A proline in a loop of zebrafish thioredoxin domain-containing protein 17 marks the site on this target, with three side chains of the starting nanobody gathered around it. All structures and binding outcomes here are computed rather than measured.

Target sequence: MSKYEEVAVHGYEEFCKAVSDRKGKEIFAYFSGDKDEHGKSWCPDCVKAEPVVRAELPHLPEGTVFIYCQVGDRPYWKDSNNDFKKTLKLTGVPTLLRYGTPQKLVEEECFKADLVRMMFTED

Starting nanobody: QVQLQESGGGLVQAGGSLRLSCTTSGFTGRILTISWFRQAPGEEREFVGAIFVPLGNTDYADSVEGRFTISRDNAKNTFYLQMNSLKTEDTAVYYCARRRRGSLDGLNVGITYVWGQGTQVTVSS

Numbering is sequential along each chain, with no antibody scheme. The proline is target Pro102, and its binder neighbours are Thr33 in CDR1 and Ala50 and Phe52 in CDR2. Both loops also reach the target's helical Met118, while CDR3 arginines pair with target Glu26 and Asp123. Each variant is compared with the parent, the best design so far.

## Phe52Thr

Introduce Phe52Thr and what you get is a large decline in predicted binding. The parent's phenyl ring lies against target Pro102, Gln103, Met118 and Met119, whereas the variant has no reliable placement. Threonine is probably too short and polar to span the proline and the methionines.

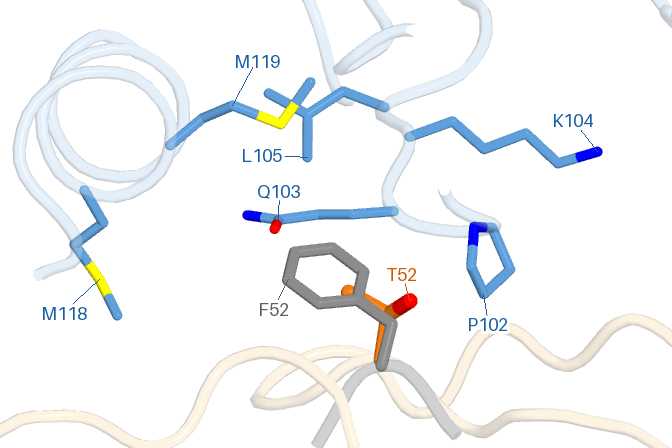
Phe52Thr, with the old side chain gray, the new one orange, and target residues including Pro102, Met118 and Met119 blue. These views use one predicted model apiece and draw its polar contacts as dashes; only those that persist from model to model count as bonds in the text.

## Thr33Ser/Pro54Leu/Thr112Asn

Given Thr33Ser/Pro54Leu/Thr112Asn, the variant is expected to fall far short of the parent. In the parent, Thr33 touches target Pro102 and hydrogen-bonds to Gln103, CDR2 Pro54 rests on target Met118, and CDR3 Thr112 has no lasting contact. The new complex is too uncertain to read, and no single substitution can be blamed.

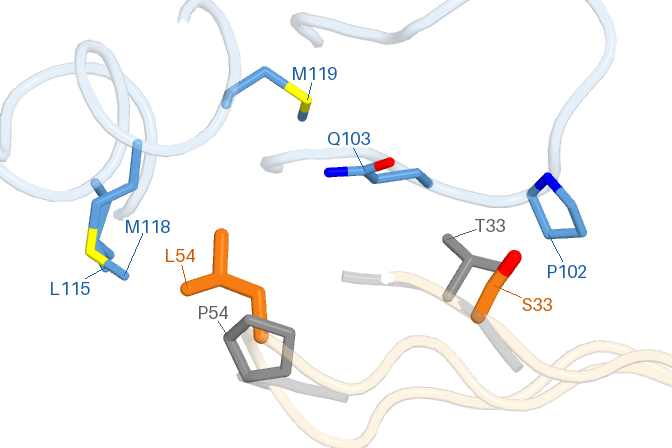
Pro54Leu and Thr33Ser near target Pro102, Gln103 and Met118.

## Asn57His/Arg101Asn

With Asn57His/Arg101Asn, the consequence is that predicted binding worsens. The parent's Asn57, in CDR2, hydrogen-bonds to the backbone of target Lys104. Its Arg101, in CDR3, forms a salt bridge with target Glu26 and hydrogen bonds with Thr121 and Asp123. The variant finds no dependable pose, and disturbing either set of polar contacts could be responsible.

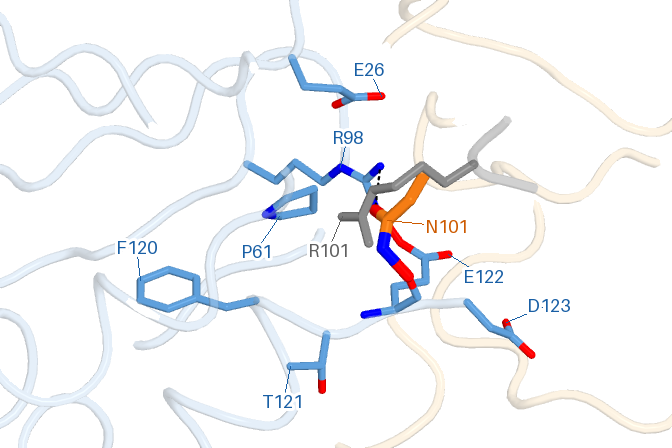
Arg101Asn among target Glu26, Pro61, Thr121 and Asp123.

## Phe52Trp

Next to the parent, the Phe52Trp variant is predicted to bind about equally well. The indole keeps target Pro102, Gln103 and Met119, exchanges Met118 for Leu105, and hydrogen-bonds to Glu122. Binder Leu32 and Thr33 lose some packing, so gains and losses may cancel. The parent keeps Phe52.

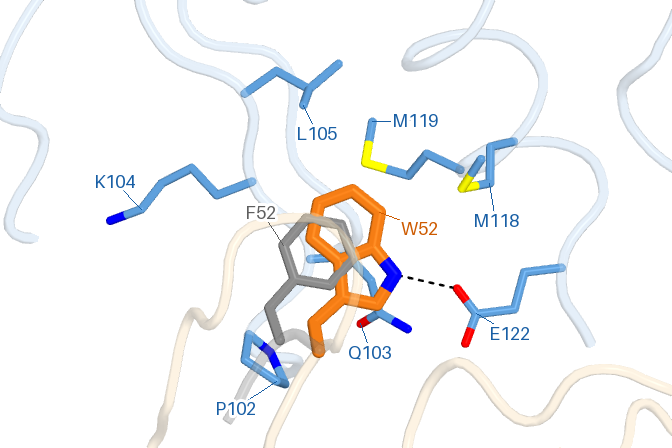
Phe52Trp beside target Pro102, Leu105, Met119 and Glu122.

## Arg101Glu

Re: Arg101Glu, the modelled binding is far looser. The variant cannot be placed with confidence. A negative side chain replaces the arginine that pairs with target Glu26 and sits near Asp123, so repulsion and a lost salt bridge are plausible causes.

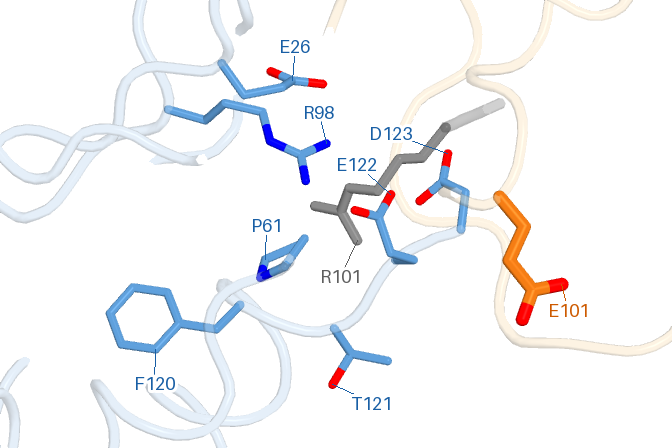
Arg101Glu with target Glu26, Arg98, Thr121 and Asp123.

## Phe52Trp/Asp59Met/Gly106Val

Phe52Trp/Asp59Met/Gly106Val vs. the parent: predicted advantage to the variant. In CDR2, Asp59 only grazes target Pro102, while Met59 lies along Gly100, Thr101 and Pro102, as suits a flexible nonpolar chain. Binder Trp52 again reaches target Leu105, and Val106 in CDR3 makes no persistent contact. Tryptophan alone gives a tie, which suggests the other substitutions matter, though neither is isolated. All three carry forward.

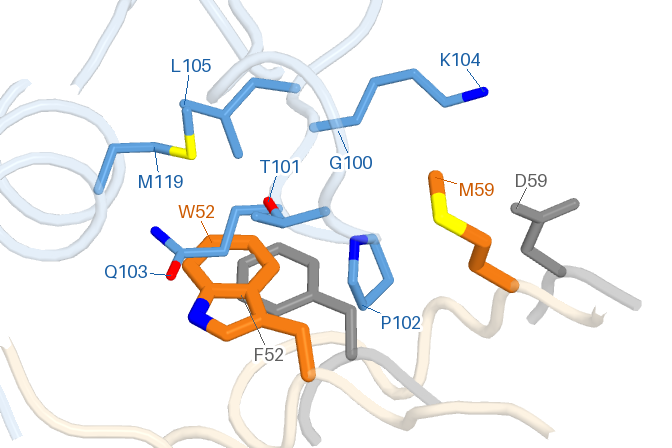
Phe52Trp and Asp59Met against target Gly100, Thr101, Pro102 and Leu105.

## Ile31Arg/Ile111Tyr

Introduce Ile31Arg/Ile111Tyr and there is no real shift in predicted binding. CDR1 position 31, previously disengaged, now touches target Met118 and Glu122, hydrogen-bonds to Thr121 and forms a salt bridge with Asp123. CDR3 position 111 loses its faint contact with target Glu26. The pose moves and binder Arg101 leaves target Pro61, perhaps offsetting the gains. Neither substitution is kept.

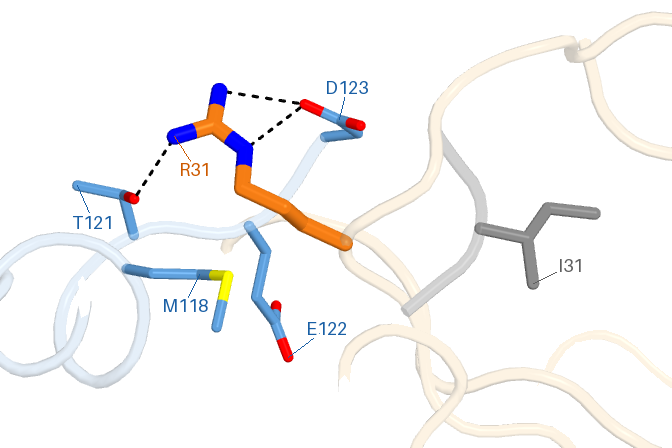
Ile31Arg near target Met118, Glu122 and Asp123, with the parent laid onto the new pose.

## Asn57Tyr

Given Asn57Tyr, binding is expected to fall far below the parent's. The parent's Asn57 sits against target Pro102 and hydrogen-bonds to the backbone of Pro102 and Lys104. With tyrosine, no trustworthy pose emerges. In this sequence background, the ring apparently fails to replace what the small amide provides.

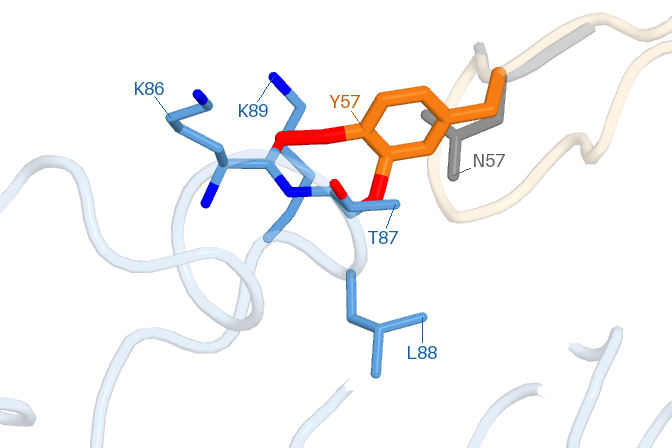
Asn57Tyr with target Lys86, Thr87, Leu88 and Lys89, the parent overlaid on the new pose.

## Asp105Asn

For Asp105Asn, predicted binding holds. Neither side chain at this CDR3 position stays in touch with the target, which may be why removing the charge matters little. The parent is unchanged.

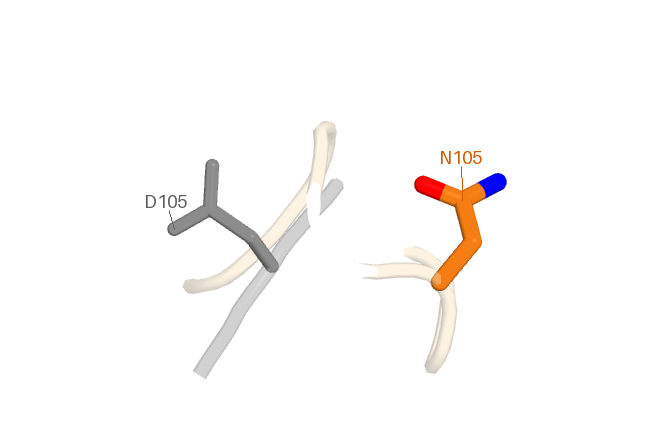
Asp105Asn in an overlay, with no target residue close enough to draw.

## Thr33Lys/Arg101Phe/Gly110Leu

Next to the parent, the Thr33Lys/Arg101Phe/Gly110Leu variant is predicted to bind far worse. In this parent, Thr33 brushes target Gln103, Arg101 leans on target Pro61, and CDR3 Gly110 skims target Gly24. The variant's placement is unresolved. Added bulk at positions 33 and 110 or the lost charge at 101 could each contribute.

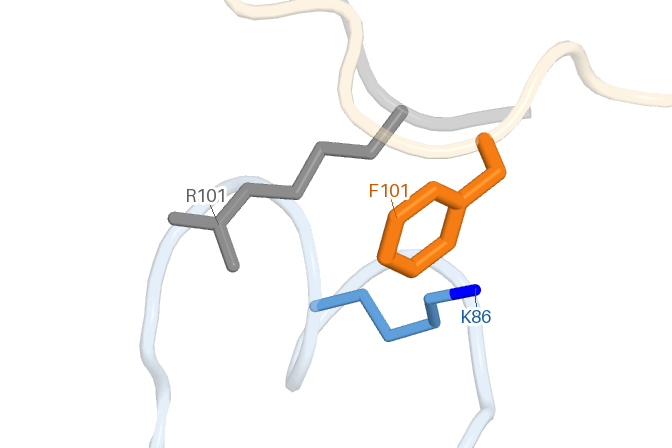
Arg101Phe with target Lys86, the parent overlaid on the new pose.

## Asn57Tyr/Leu107Asp

Re: Asn57Tyr/Leu107Asp, the modelled binding is tighter. Binder Tyr57 gives up asparagine's hydrogen bonds to the backbone, but lies against target Pro102, Lys104 and Glu109 and hydrogen-bonds to Glu109. CDR3 position 107 has no stable contact before or after. Since tyrosine alone fares far worse, Asp107 appears to change how it is tolerated, in a way these contacts do not explain. The pair enters the parent.

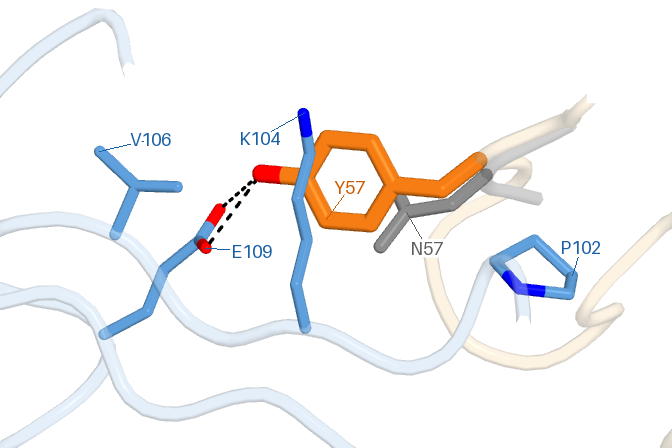
Asn57Tyr against target Pro102, Lys104 and Glu109.

## Asp105Asn on the new parent

Asp105Asn vs. the new parent: a predicted tie. Position 105 still makes no lasting contact. Elsewhere, binder Arg30 gains a salt bridge with target Asp123 and binder Trp52 loses target Met118, with no evident net effect. Asp105 stays.

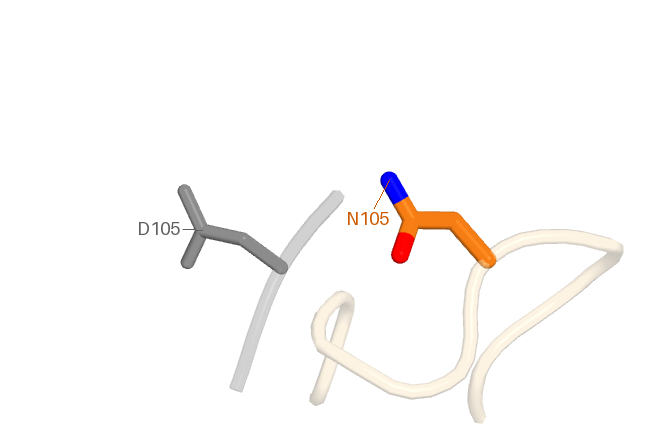
Asp105Asn with the parent laid onto the new pose and no target residue in drawing range.

## Ile111His

Introduce Ile111His and computed binding stays about level. The parent's Ile111 touches target Glu26, a contact histidine does not maintain. Small gains elsewhere, including a salt bridge from binder Asp62 to target Lys89, may compensate, or the lost contact may be worth little. Ile111 is retained.

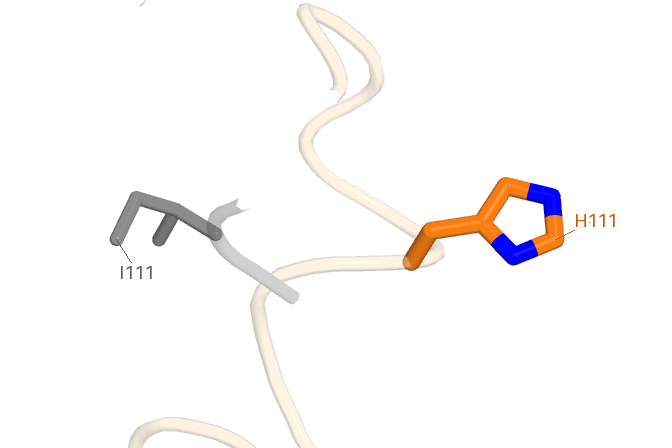
Ile111His in an overlay, with no target residue near enough to show.

## Trp52Phe/Met59Asp

Given Trp52Phe/Met59Asp, the variant is expected to roughly equal the parent. Phe52 still covers target Pro102, Gln103 and both methionines, though it lacks the hydrogen bond to Glu122. Asp59 surrenders most of methionine's contact with the target loop, while binder Arg30 picks up target Met118 and Glu122. The Trp52 and Met59 pair thus seems dispensable in this background, but it remains in the parent.

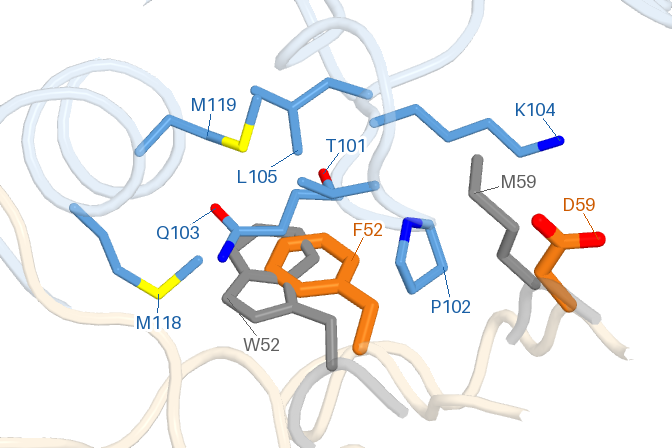
Trp52Phe and Met59Asp near target Thr101, Pro102, Met118 and Met119.

## Trp52His

With Trp52His, predicted binding worsens sharply. Tryptophan spans target Pro102, Gln103, Leu105, Met118 and Met119, while the histidine variant has no credible pose. Phenylalanine serves here and threonine does not, so the patch seems to need a large, mostly nonpolar ring. Imidazole is probably too small and polar.

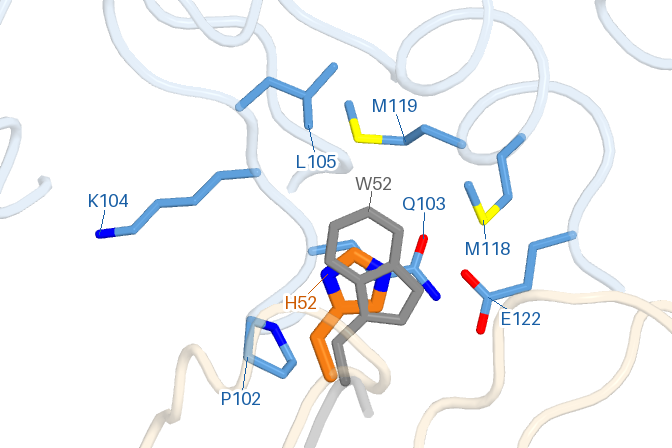
Trp52His among target Pro102, Leu105, Met118 and Met119.

## Tyr57Asn

Next to the parent, the Tyr57Asn variant probably binds worse in the prediction. Asparagine recovers its hydrogen bonds to the backbone of target Pro102 and Lys104 but does not reach Glu109, and binder Trp52 loses target Met118. This tentatively supports tyrosine when binder Asp107 is present. Tyr57 stays.

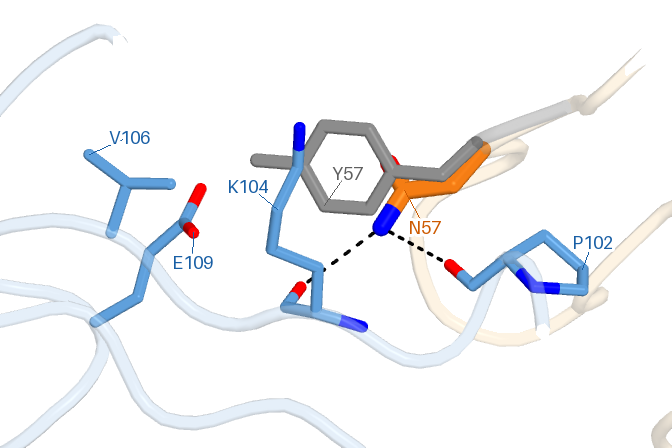
Tyr57Asn beside target Pro102, Lys104 and Glu109.

## Val109Ile

Re: Val109Ile, the computed binding is tighter. Neither residue at this CDR3 position holds a contact with the target. Elsewhere, binder Arg99 gains target Thr101, binder Arg101 touches target Thr121 and hydrogen-bonds to its backbone, and binder Trp52 loses its bond to target Glu122. The effect looks indirect, perhaps through the way the larger side chain shapes CDR3. Ile109 carries forward.

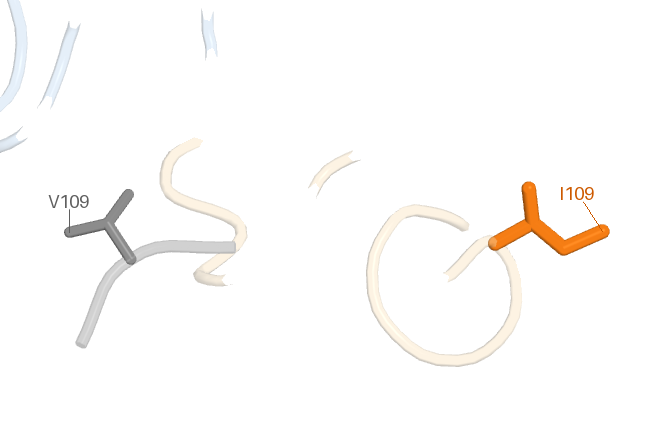
Val109Ile in an overlay, with no target residue close enough to appear.

## Pro54Phe/Tyr57Trp

Pro54Phe/Tyr57Trp vs. the parent: a large predicted advantage to the parent. Phe54 keeps target Met118 and adds Leu115, while Trp57 stays on target Pro102 and Lys104 but loses Glu109. The pose shifts, and binder Trp52 comes off target Leu105 and Met119. The two larger rings may lever CDR2 out of place, though their effects cannot be separated.

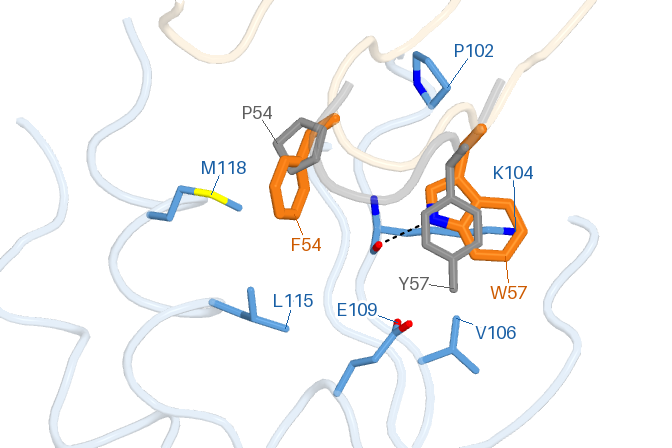
Tyr57Trp and Pro54Phe with target Pro102, Lys104, Glu109, Leu115 and Met118.

## Trp52Ile/Thr58Val/Met59Phe

Introduce Trp52Ile/Thr58Val/Met59Phe and what you get is a steep decline in predicted binding. All three parent residues meet target Pro102, Thr58 only lightly, and the variant cannot be reliably positioned. Loss of the ring at position 52 would fit the earlier variants, but the other two substitutions may share the blame.

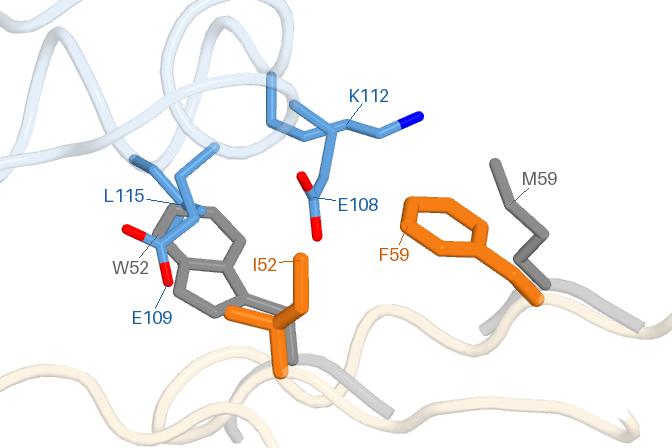
Trp52Ile and Met59Phe with target Glu108, Glu109, Lys112 and Leu115, the parent overlaid on the new pose.

## What the predictions favor

The best design carries Phe52Trp/Asn57Tyr/Asp59Met/Gly106Val/Leu107Asp/Val109Ile. It is predicted to bind far better than the start, with a confidently modelled interface.

Final sequence: QVQLQESGGGLVQAGGSLRLSCTTSGFTGRILTISWFRQAPGEEREFVGAIWVPLGYTMYADSVEGRFTISRDNAKNTFYLQMNSLKTEDTAVYYCARRRRGSLDVDNIGITYVWGQGTQVTVSS

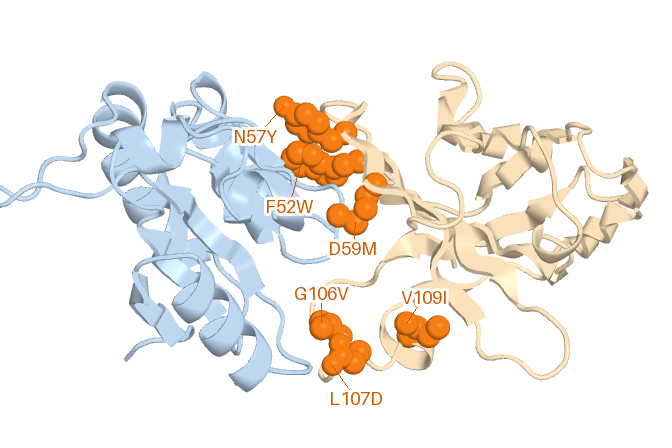
The final complex, with the target pale blue, the binder pale orange and the side chains that differ from the start as orange spheres.

The predictions favor a CDR2 that wraps target Pro102 and reaches Met118 and Met119. Binder position 52 needs a large, mostly nonpolar aromatic, either tryptophan or phenylalanine. Tyrosine at 57 extends the interface to target Glu109, but is favored only alongside binder Asp107. Methionine at 59 covers the target loop without appearing essential. Binder Thr33 and Pro54 are safest kept, although their replacements appear only in combinations.

In CDR3, the favored design retains Arg98 and Arg99, paired with target Asp123 and Glu26 respectively, and Arg101 against target Thr121. Isoleucine at binder position 109 helps without steady contact. Binder Val106 and Asp107, disengaged when introduced, both meet target Gly24 in the final model, where Asp107 also forms a salt bridge with target Lys23.

The predictions argue against small or polar residues at binder position 52, a negative charge at 101, and enlarging 54 and 57 together. Extra contacts alone, such as those of binder Arg31, are not enough to improve predicted binding.